# Nanobody recognition of a bacterial transcriptional activator domain

The target was a bacterial transcriptional activator domain-containing protein from Acidobacteriota.

Target sequence: MVAAILRQVVGRESESQADNALVSAFRSQIVRALGEGRWRFADHFCDKLLAEEPRNLEAWLLKGHLAWRHFHDTQAALNCFQRVVILGGFESSNEYVARARNSLAQLLEQLS

Starting nanobody, numbered sequentially along the chain: EVQLVESGGGLVQAGGSLRLSCVASGIGYSIEAMAWYRQPPGNERDWVATIYGDDTAYADSVKGRFTVSRDNAKNTLYLQMNSLEPEDTATYYCWDIQLNIWGQGTLVTVSS

Co-folded model of the target and the binder:
Amino acid sequence: MVAAILRQVVGRESESQADNALVSAFRSQIVRALGEGRWRFADHFCDKLLAEEPRNLEAWLLKGHLAWRHFHDTQAALNCFQRVVILGGFESSNEYVARARNSLAQLLEQLS
Amino acid sequence: EVQLVESGGGLVQAGGSLRLSCVASGIGYSIEAMAWYRQPPGNERDWVATIYGDDTAYADSVKGRFTVSRDNAKNTLYLQMNSLEPEDTATYYCWDIQLNIWGQGTLVTVSS
């Protein structure tokens, strides 16, 4: 809904500005949902953010932790953390990749 | 293991200011999605503020008076509380949303 409205208002020539505004709106919704403990809303808006920025490592990492710590969905958590590592590169020094590796290790240890 | 330790609470007169700190410890740990909650005496925990990356959100009751921030070099979350009111009296907790880890709390008492 927000995406469609922003694109209609901004127009085609301003599509990158509309995309930036859209991403900012989704990030705002995520932060509010997290604070209010509305985990499914936070996850929903992460999906919307990822539709605009599919390689957003921060968003994938958050989805992994939501799945693990709040939804108790181990498979979803593994999938998200693996996505971070795949997108960012396993040996990357990127902070989100490092966090995903740590979370994967802990989660796999719990399952063993 | 990650541990969160709050500090900076105390007794302050109405209209005064306090800054709370939440120091995070743990090898390879960096703060990212964090929140402040408070528990007034005899009441449930209430959301105060959330920080996720560079985005913040606040409960309506504290908006304009409280500011959440972080210092990644010190792995520390802050809550700057200005224009304090007696209704702000509570034990304040920091919370790592992604890991679902809480600190021990720090008591803030605001007198008339």
């Amino acid at each position: 809904m927000v995406a469609a409205i922003l694109r209609q208002v901004v127009g085609r020539e301003s599509e990158s500005q509309a995309d930036n505004a859209l991403v900012s709106a989704f990030r705002s919704q995520i932060v509010r949902a997290l604070g209010e403990g509305r985990w499914r809303f936070a996850d929903h808006f992460c999906d919307k953010l990822l539709a605009e920025e599919p390689r957003n490592l921060e968003a994938w990492l958050l989805k992994g932790h939501l799945a693990w710590r709040h939804f108790h969905d181990t498979q979803a958590a593994l999938n998200c953390f693996q996505r971070v590592v795949i997108l960012g590169g396993f040996e990357s020094s990127n902070e989100y990749v490092a966090r995903a590796r740590n979370s994967l290790a802990q989660l796999l240890e719990q399952l063993s | 293991e990650v541990q969160l330790v709050e500090s900076g609470g105390g007794l302050v007169q109405a209209g005064g200011s306090l800054r709370l700190s939440c120091v995070a410890s743990g090898i390879g740990y960096s703060i990212e999605a964090m929140a402040w909650y408070r528990q007034p005496p005899g009441n449930e925990r209430d959301w105060v503020a959330t920080i996720y990356g560079d985005d913040t959100a606040y409960a309506d009751s504290v908006k304009g008076r409280f500011t959440v921030s972080r210092d990644n070099a010190k792995n520390t979350l802050y809550l700057q509380m200005n224009s304090l009111e007696p209704e702000d009296t509570a034990t304040y907790y920091c919370w790592d949303i992604q890991l679902n880890i809480w600190g021990q709390g720090t008591l803030v008492t605001v007198s008339s």

All structures and outcomes described here were computed, and none was confirmed by experiment.

## CDR2 and the CDR3 edge

The first candidate carried D55→N in the binder's CDR2, where the aspartate had formed a salt bridge with target R27 and rested against V31. In summary, the swap was a predicted setback. No reliable binding pose emerged, so asparagine may have given up the charge pairing without a compensating fit.

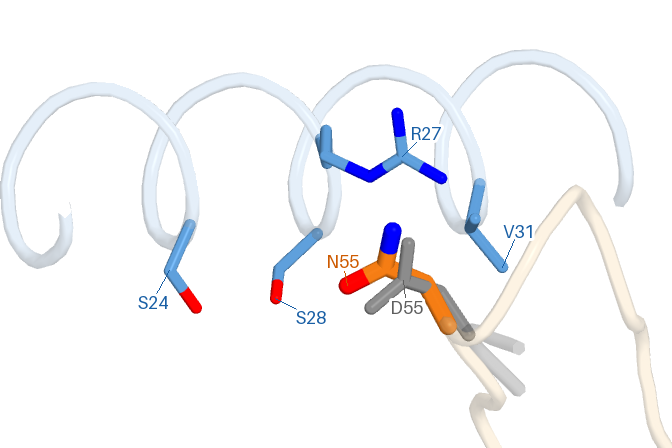
D55→N near target R27 and V31, with the old side chain gray, the new one orange and target residues blue. The close-ups each come from a single predicted structure, whose polar contacts are dashed; the description keeps to bonds found in a majority of the models.

The next candidate combined Y52→F with I97→R. Binder Y52 had lain against target I30, V31, L34, E58 and L62, hydrogen bonding to the E58 backbone, while I97 in CDR3 had met target L34, W39 and H70. After these swaps, the binder was predicted to hold the target more loosely than the parent sequence, the best design so far. Its placement was uncertain, though arginine plausibly suited the hydrophobic L34 and W39 poorly.

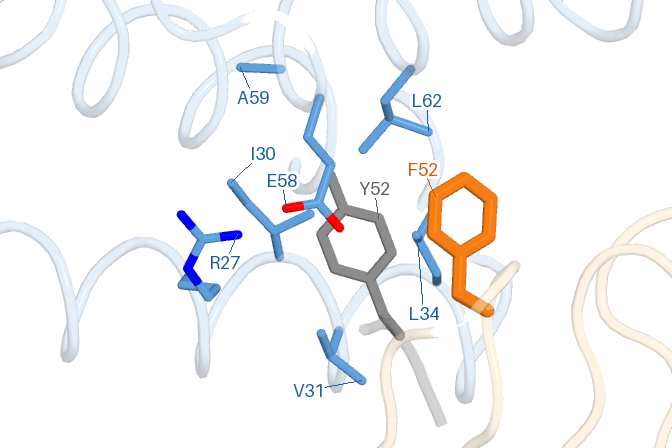
Y52→F among target I30, V31, L34, E58 and L62.

A57→V and N100→Y together enlarged binder residues that had touched target V31 and H70, respectively. In this variant, predicted recognition was poorer than in the parent sequence. Crowding was possible, but without a dependable pose neither swap could be held responsible.

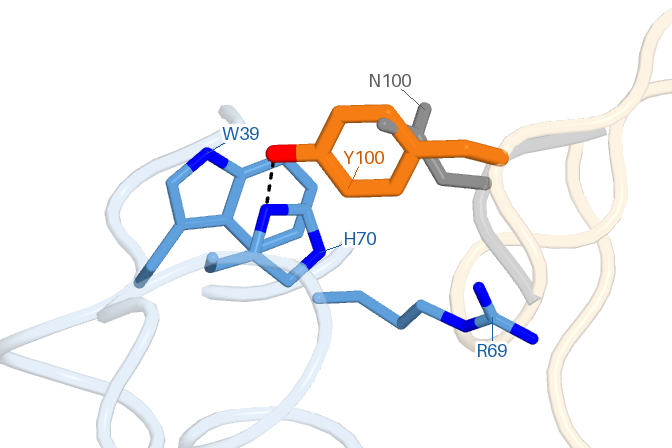
N100→Y near target W39, R69 and H70.

## Contacts around target E58 and R99

The swap E32→Q altered a CDR1 glutamate that had formed a salt bridge with target R99 while pressing against the like-charged E58. The model indicated greatly improved binding, and this candidate became the parent sequence. Glutamine hydrogen bonded to the target's E58 backbone and contacted Y96, while binder Q98 gained hydrogen bonds to target H65 and R99. Relief of charge repulsion probably outweighed the lost salt bridge.

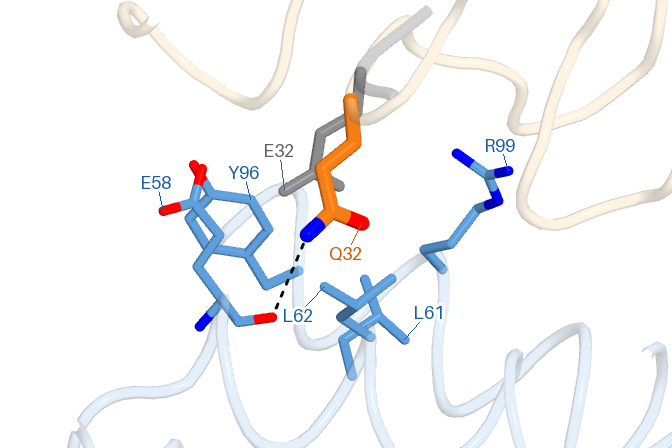
E32→Q beside target E58, Y96 and R99.

D54→G and L99→F were tested together. Binder D54 had only grazed target R27, and L99 had brushed target H65, R69 and R99. Predicted binding fell far behind that of the parent sequence. Both new residues remained peripheral, and binder Q32 lost contact with target Y96, changes that hardly explained so large a decline.

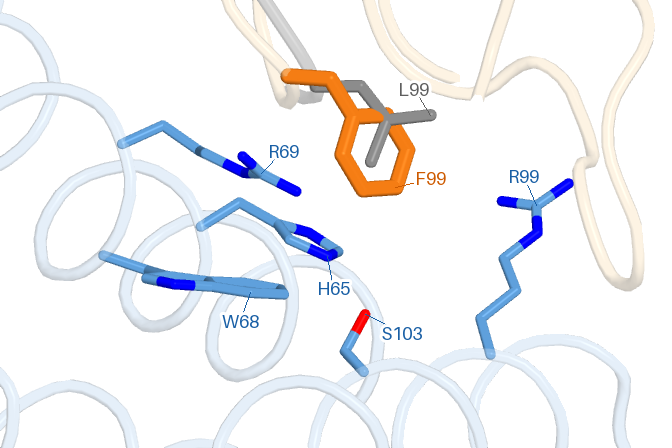
L99→F near target H65, R69 and R99.

The swap Q98→Y replaced the CDR3 glutamine that had touched target L62 and hydrogen bonded to H65 and R99. Against the parent sequence, this candidate was predicted to bind better, and it was carried forward. Tyrosine lay against target L61, L62, H65 and R99, with a backbone hydrogen bond to R69. Binder S30 and Q32 gained hydrogen bonds to target E95, although I97 lost its bond to H70. The broad ring probably covered this partly hydrophobic surface more fully.

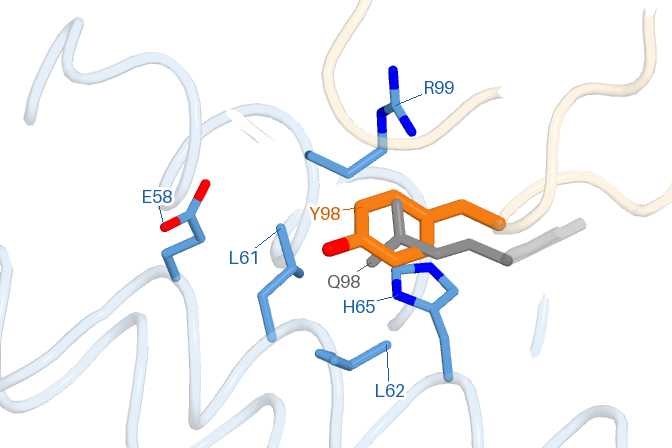
Q98→Y among target L61, L62, H65 and R99.

## The target helix bearing R27 and V31

A57→G removed the binder methyl group that had been resting on target V31 and R32. The result amounted to a predicted setback. Glycine scarcely reached V31, and binder D55 also lost its contact there, suggesting that the methyl filled a small space and steadied its neighbours.

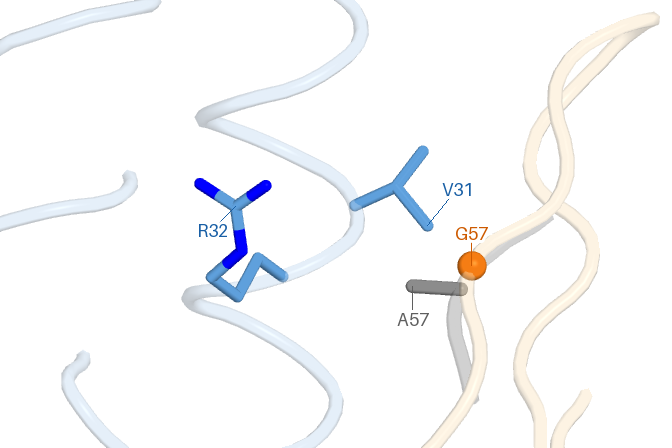
A57→G beside target V31 and R32.

Another candidate paired G53→P with I97→P. Binder G53 had lightly touched target R27 and E58, and I97 had lain against target L34. With both prolines, the binder was expected to hold the target far more loosely than the parent sequence did. No trustworthy pose was obtained. Proline restricts the backbone and lacks an amide hydrogen, so either swap might have distorted its loop.

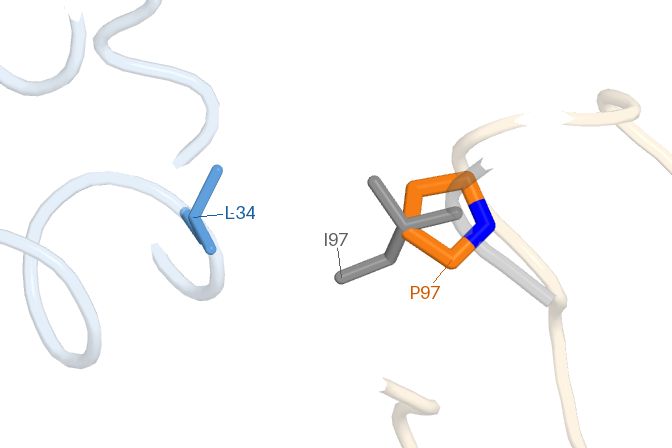
I97→P near target L34, with the variant superimposed on the earlier design's pose.

D55→G was combined with Y58→F. Binder D55 had retained its salt bridge to target R27 and its contact with V31, whereas Y58 had merely skimmed target R32. Modelled recognition was far poorer than in the parent sequence. Glycine made little contact, F58 stayed marginal, and binder Q32 came away from target R99. Losing the side chain at 55 was the likelier cause, although it was not tested alone.

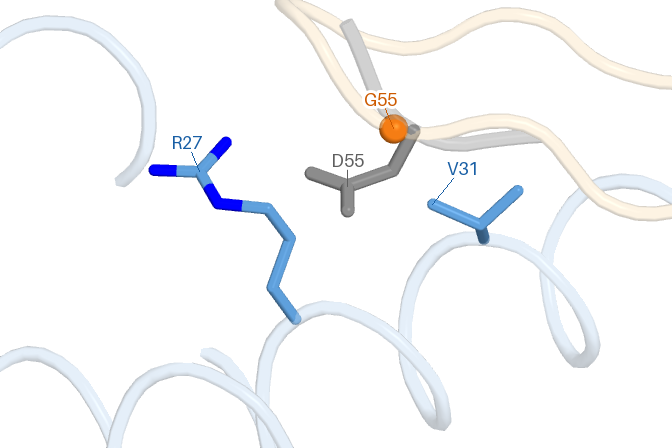
D55→G beside target R27 and V31.

Y52→F then returned alongside D55→T. The binder's tyrosine had covered target I30, V31, L34, E58 and L62, and its aspartate had paired with R27. The model reported improved binding, making this the new parent sequence. Phenylalanine kept those contacts and added both packing and a backbone hydrogen bond with R27. Threonine hydrogen bonded to R27 while touching V31, and binder W47 reached target R32. Credit could not be divided, but evidently neither the tyrosine hydroxyl nor the salt bridge was indispensable in this combination.

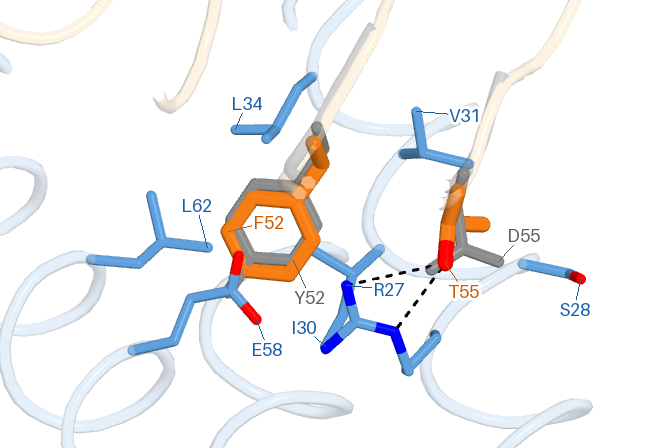
Y52→F and D55→T against target R27, I30, V31, L34, E58 and L62.

## The polar rim and the CDR2 surface

Q32→D was introduced with L99→V. Binder Q32 had hydrogen bonded to the target's E95 backbone and touched Y96 and R99, while L99 had just reached target R69. Predicted binding trailed that of the parent sequence. Aspartate hydrogen bonded to Y96 but returned a negative charge to the vicinity of E58, and binder F52 lost contact with target L34. Since valine remained peripheral, renewed repulsion seemed the more probable explanation.

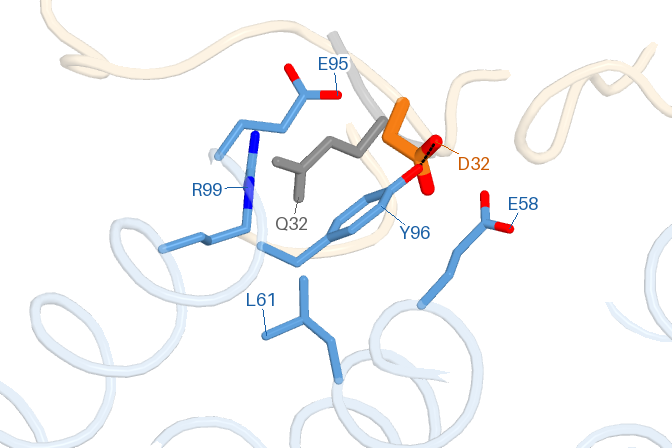
Q32→D near target E58, E95, Y96 and R99.

A57→F placed an aromatic ring where the binder's alanine had met target V31 and R32. Relative to the parent sequence, it was predicted to bind far worse. Phenylalanine touched the same residues, but binder W47 lost its packing with target R32 and E36, as did T55 with R27. The ring probably wedged the surfaces apart, consistent with the earlier valine candidate.

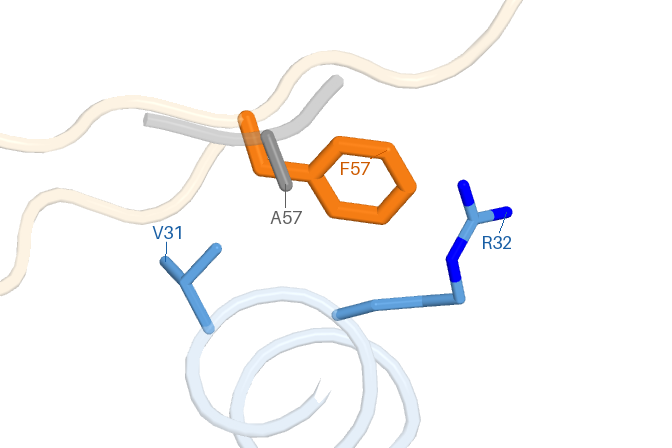
A57→F against target V31 and R32.

T55→M exchanged the binder threonine that had hydrogen bonded to target R27 and touched V31. Overall, this was a computed setback. Methionine additionally reached target S28, and binder D54 formed a salt bridge with R27, but the hydrogen bond from position 55 and the packing of F52 on R27 disappeared. A compact polar side chain seemed to fit better.

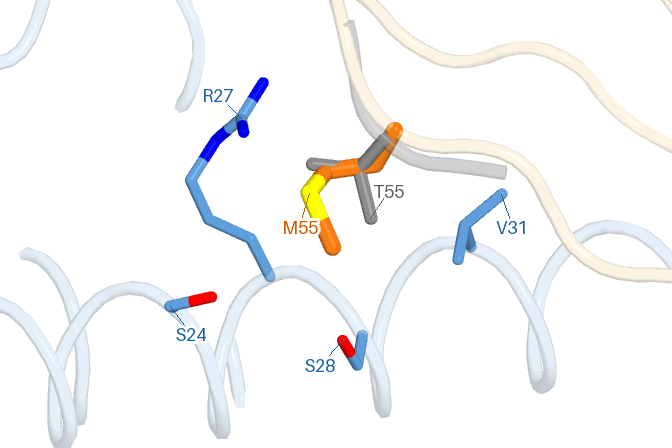
T55→M beside target R27, S28 and V31.

S30→K changed a CDR1 serine that had hydrogen bonded to target E95 and, through its backbone, to target R99. After the swap, the predicted hold on the target was looser than that of the parent sequence. Lysine kept the backbone bond but formed no salt bridge with E95, perhaps being too long for the spacing. Binder Y29 and Q32 gained interactions with R99, while F52 lost target L34.

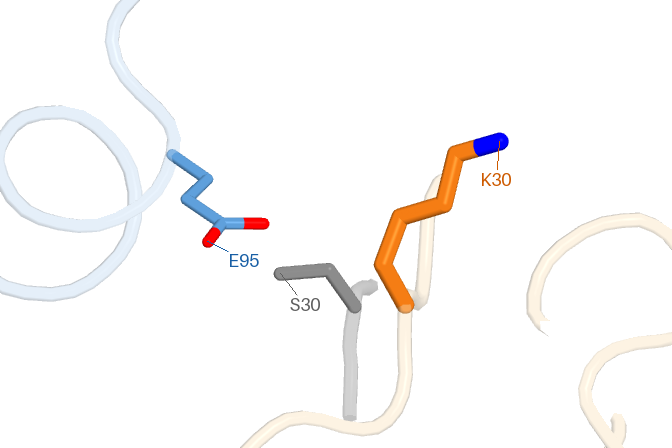
S30→K near target E95.

The swap I51→S affected a CDR2 isoleucine that had made only glancing contact with target V31. In this candidate, predicted recognition was far poorer than in the parent sequence. Serine made no persistent contact, and binder S30, F52 and A57 lost interactions with target E95, R27 and R32, respectively. Such dispersed losses suggested that isoleucine supported the loop from within the nanobody.

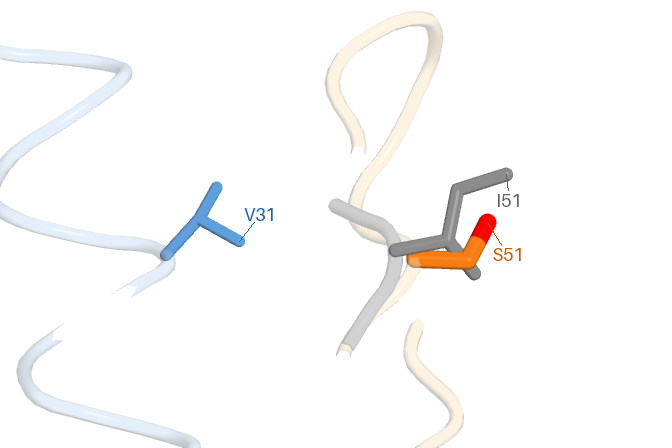
I51→S near target V31.

F52→D and Y98→Q together replaced the binder rings that had covered the target's I30, V31 and L34 patch and its L61, L62 and H65 surface. The model pointed to severely impaired binding and could not place the binder with confidence. Reversing the favorable swap at 98 probably contributed, as did putting an acid among hydrophobic residues near target E58.

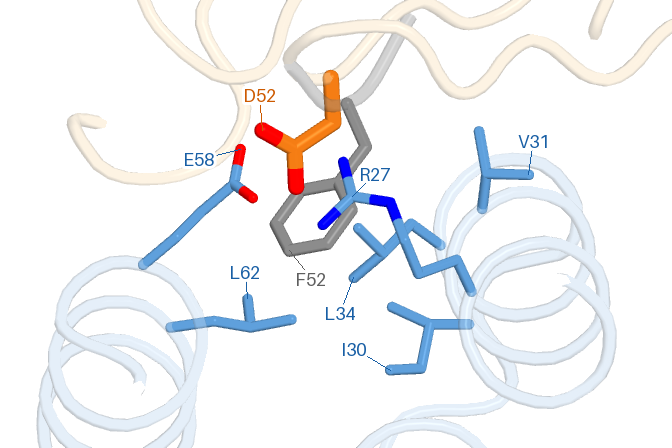
F52→D among target I30, V31, L34, E58 and L62, with the variant superimposed on the earlier design's pose.

L99→A shortened the CDR3 leucine that had brushed target R69. Predicted binding resembled that of the parent sequence, which was retained. Alanine only skimmed target R69 and R99, suggesting that the leucine side chain contributed little.

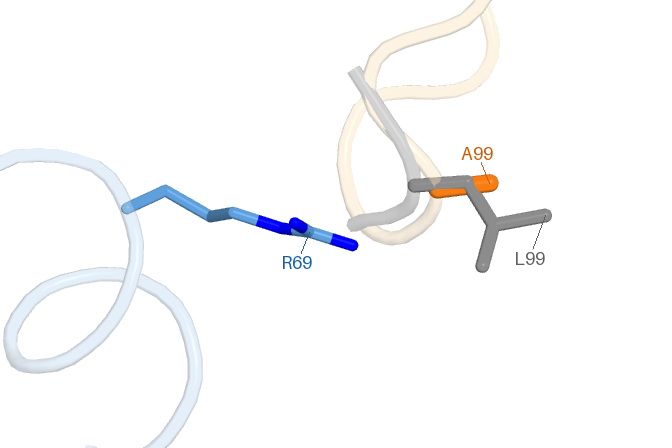
L99→A near target R69.

## Requirements of the target surface

The best design carried E32→Q, Y52→F, D55→T and Q98→Y. It was predicted to bind far better than the starting nanobody, with a confidently modelled interface.

Final sequence: EVQLVESGGGLVQAGGSLRLSCVASGIGYSIQAMAWYRQPPGNERDWVATIFGDTTAYADSVKGRFTVSRDNAKNTLYLQMNSLEPEDTATYYCWDIYLNIWGQGTLVTVSS

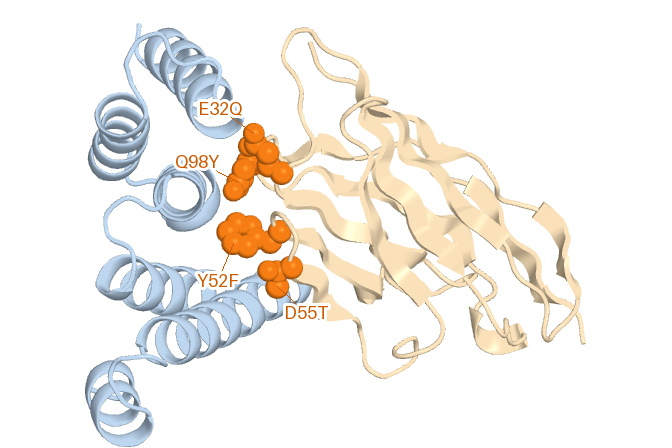
The final complex, with the target pale blue, the binder pale orange and side chains that differ from the start as orange spheres.

The predictions favored aromatic rings at binder positions 52 and 98, with phenylalanine on target I30, V31, L34 and L62, and tyrosine on target L61, L62, H65 and R99. Around these they favored neutral hydrogen-bonding residues: serine at 30 for target E95, glutamine at 32 near target E58 and Y96, and, in combination with F52, threonine at 55 for target R27. Binder position 57 was best served by alanine and 51 by isoleucine, while 99 tolerated shortening. Binder W47, W95 and I97 supplied further packing, and D60 paired with target R32, although none was varied alone.

The predictions disfavored acids near target E58, either glycine or bulk at binder position 57, long side chains at 30 and 55, and a small polar residue at 51. With less certainty, because they were tested only in pairs, they also argued against glycine at 55, proline at 53 or 97, and arginine at 97.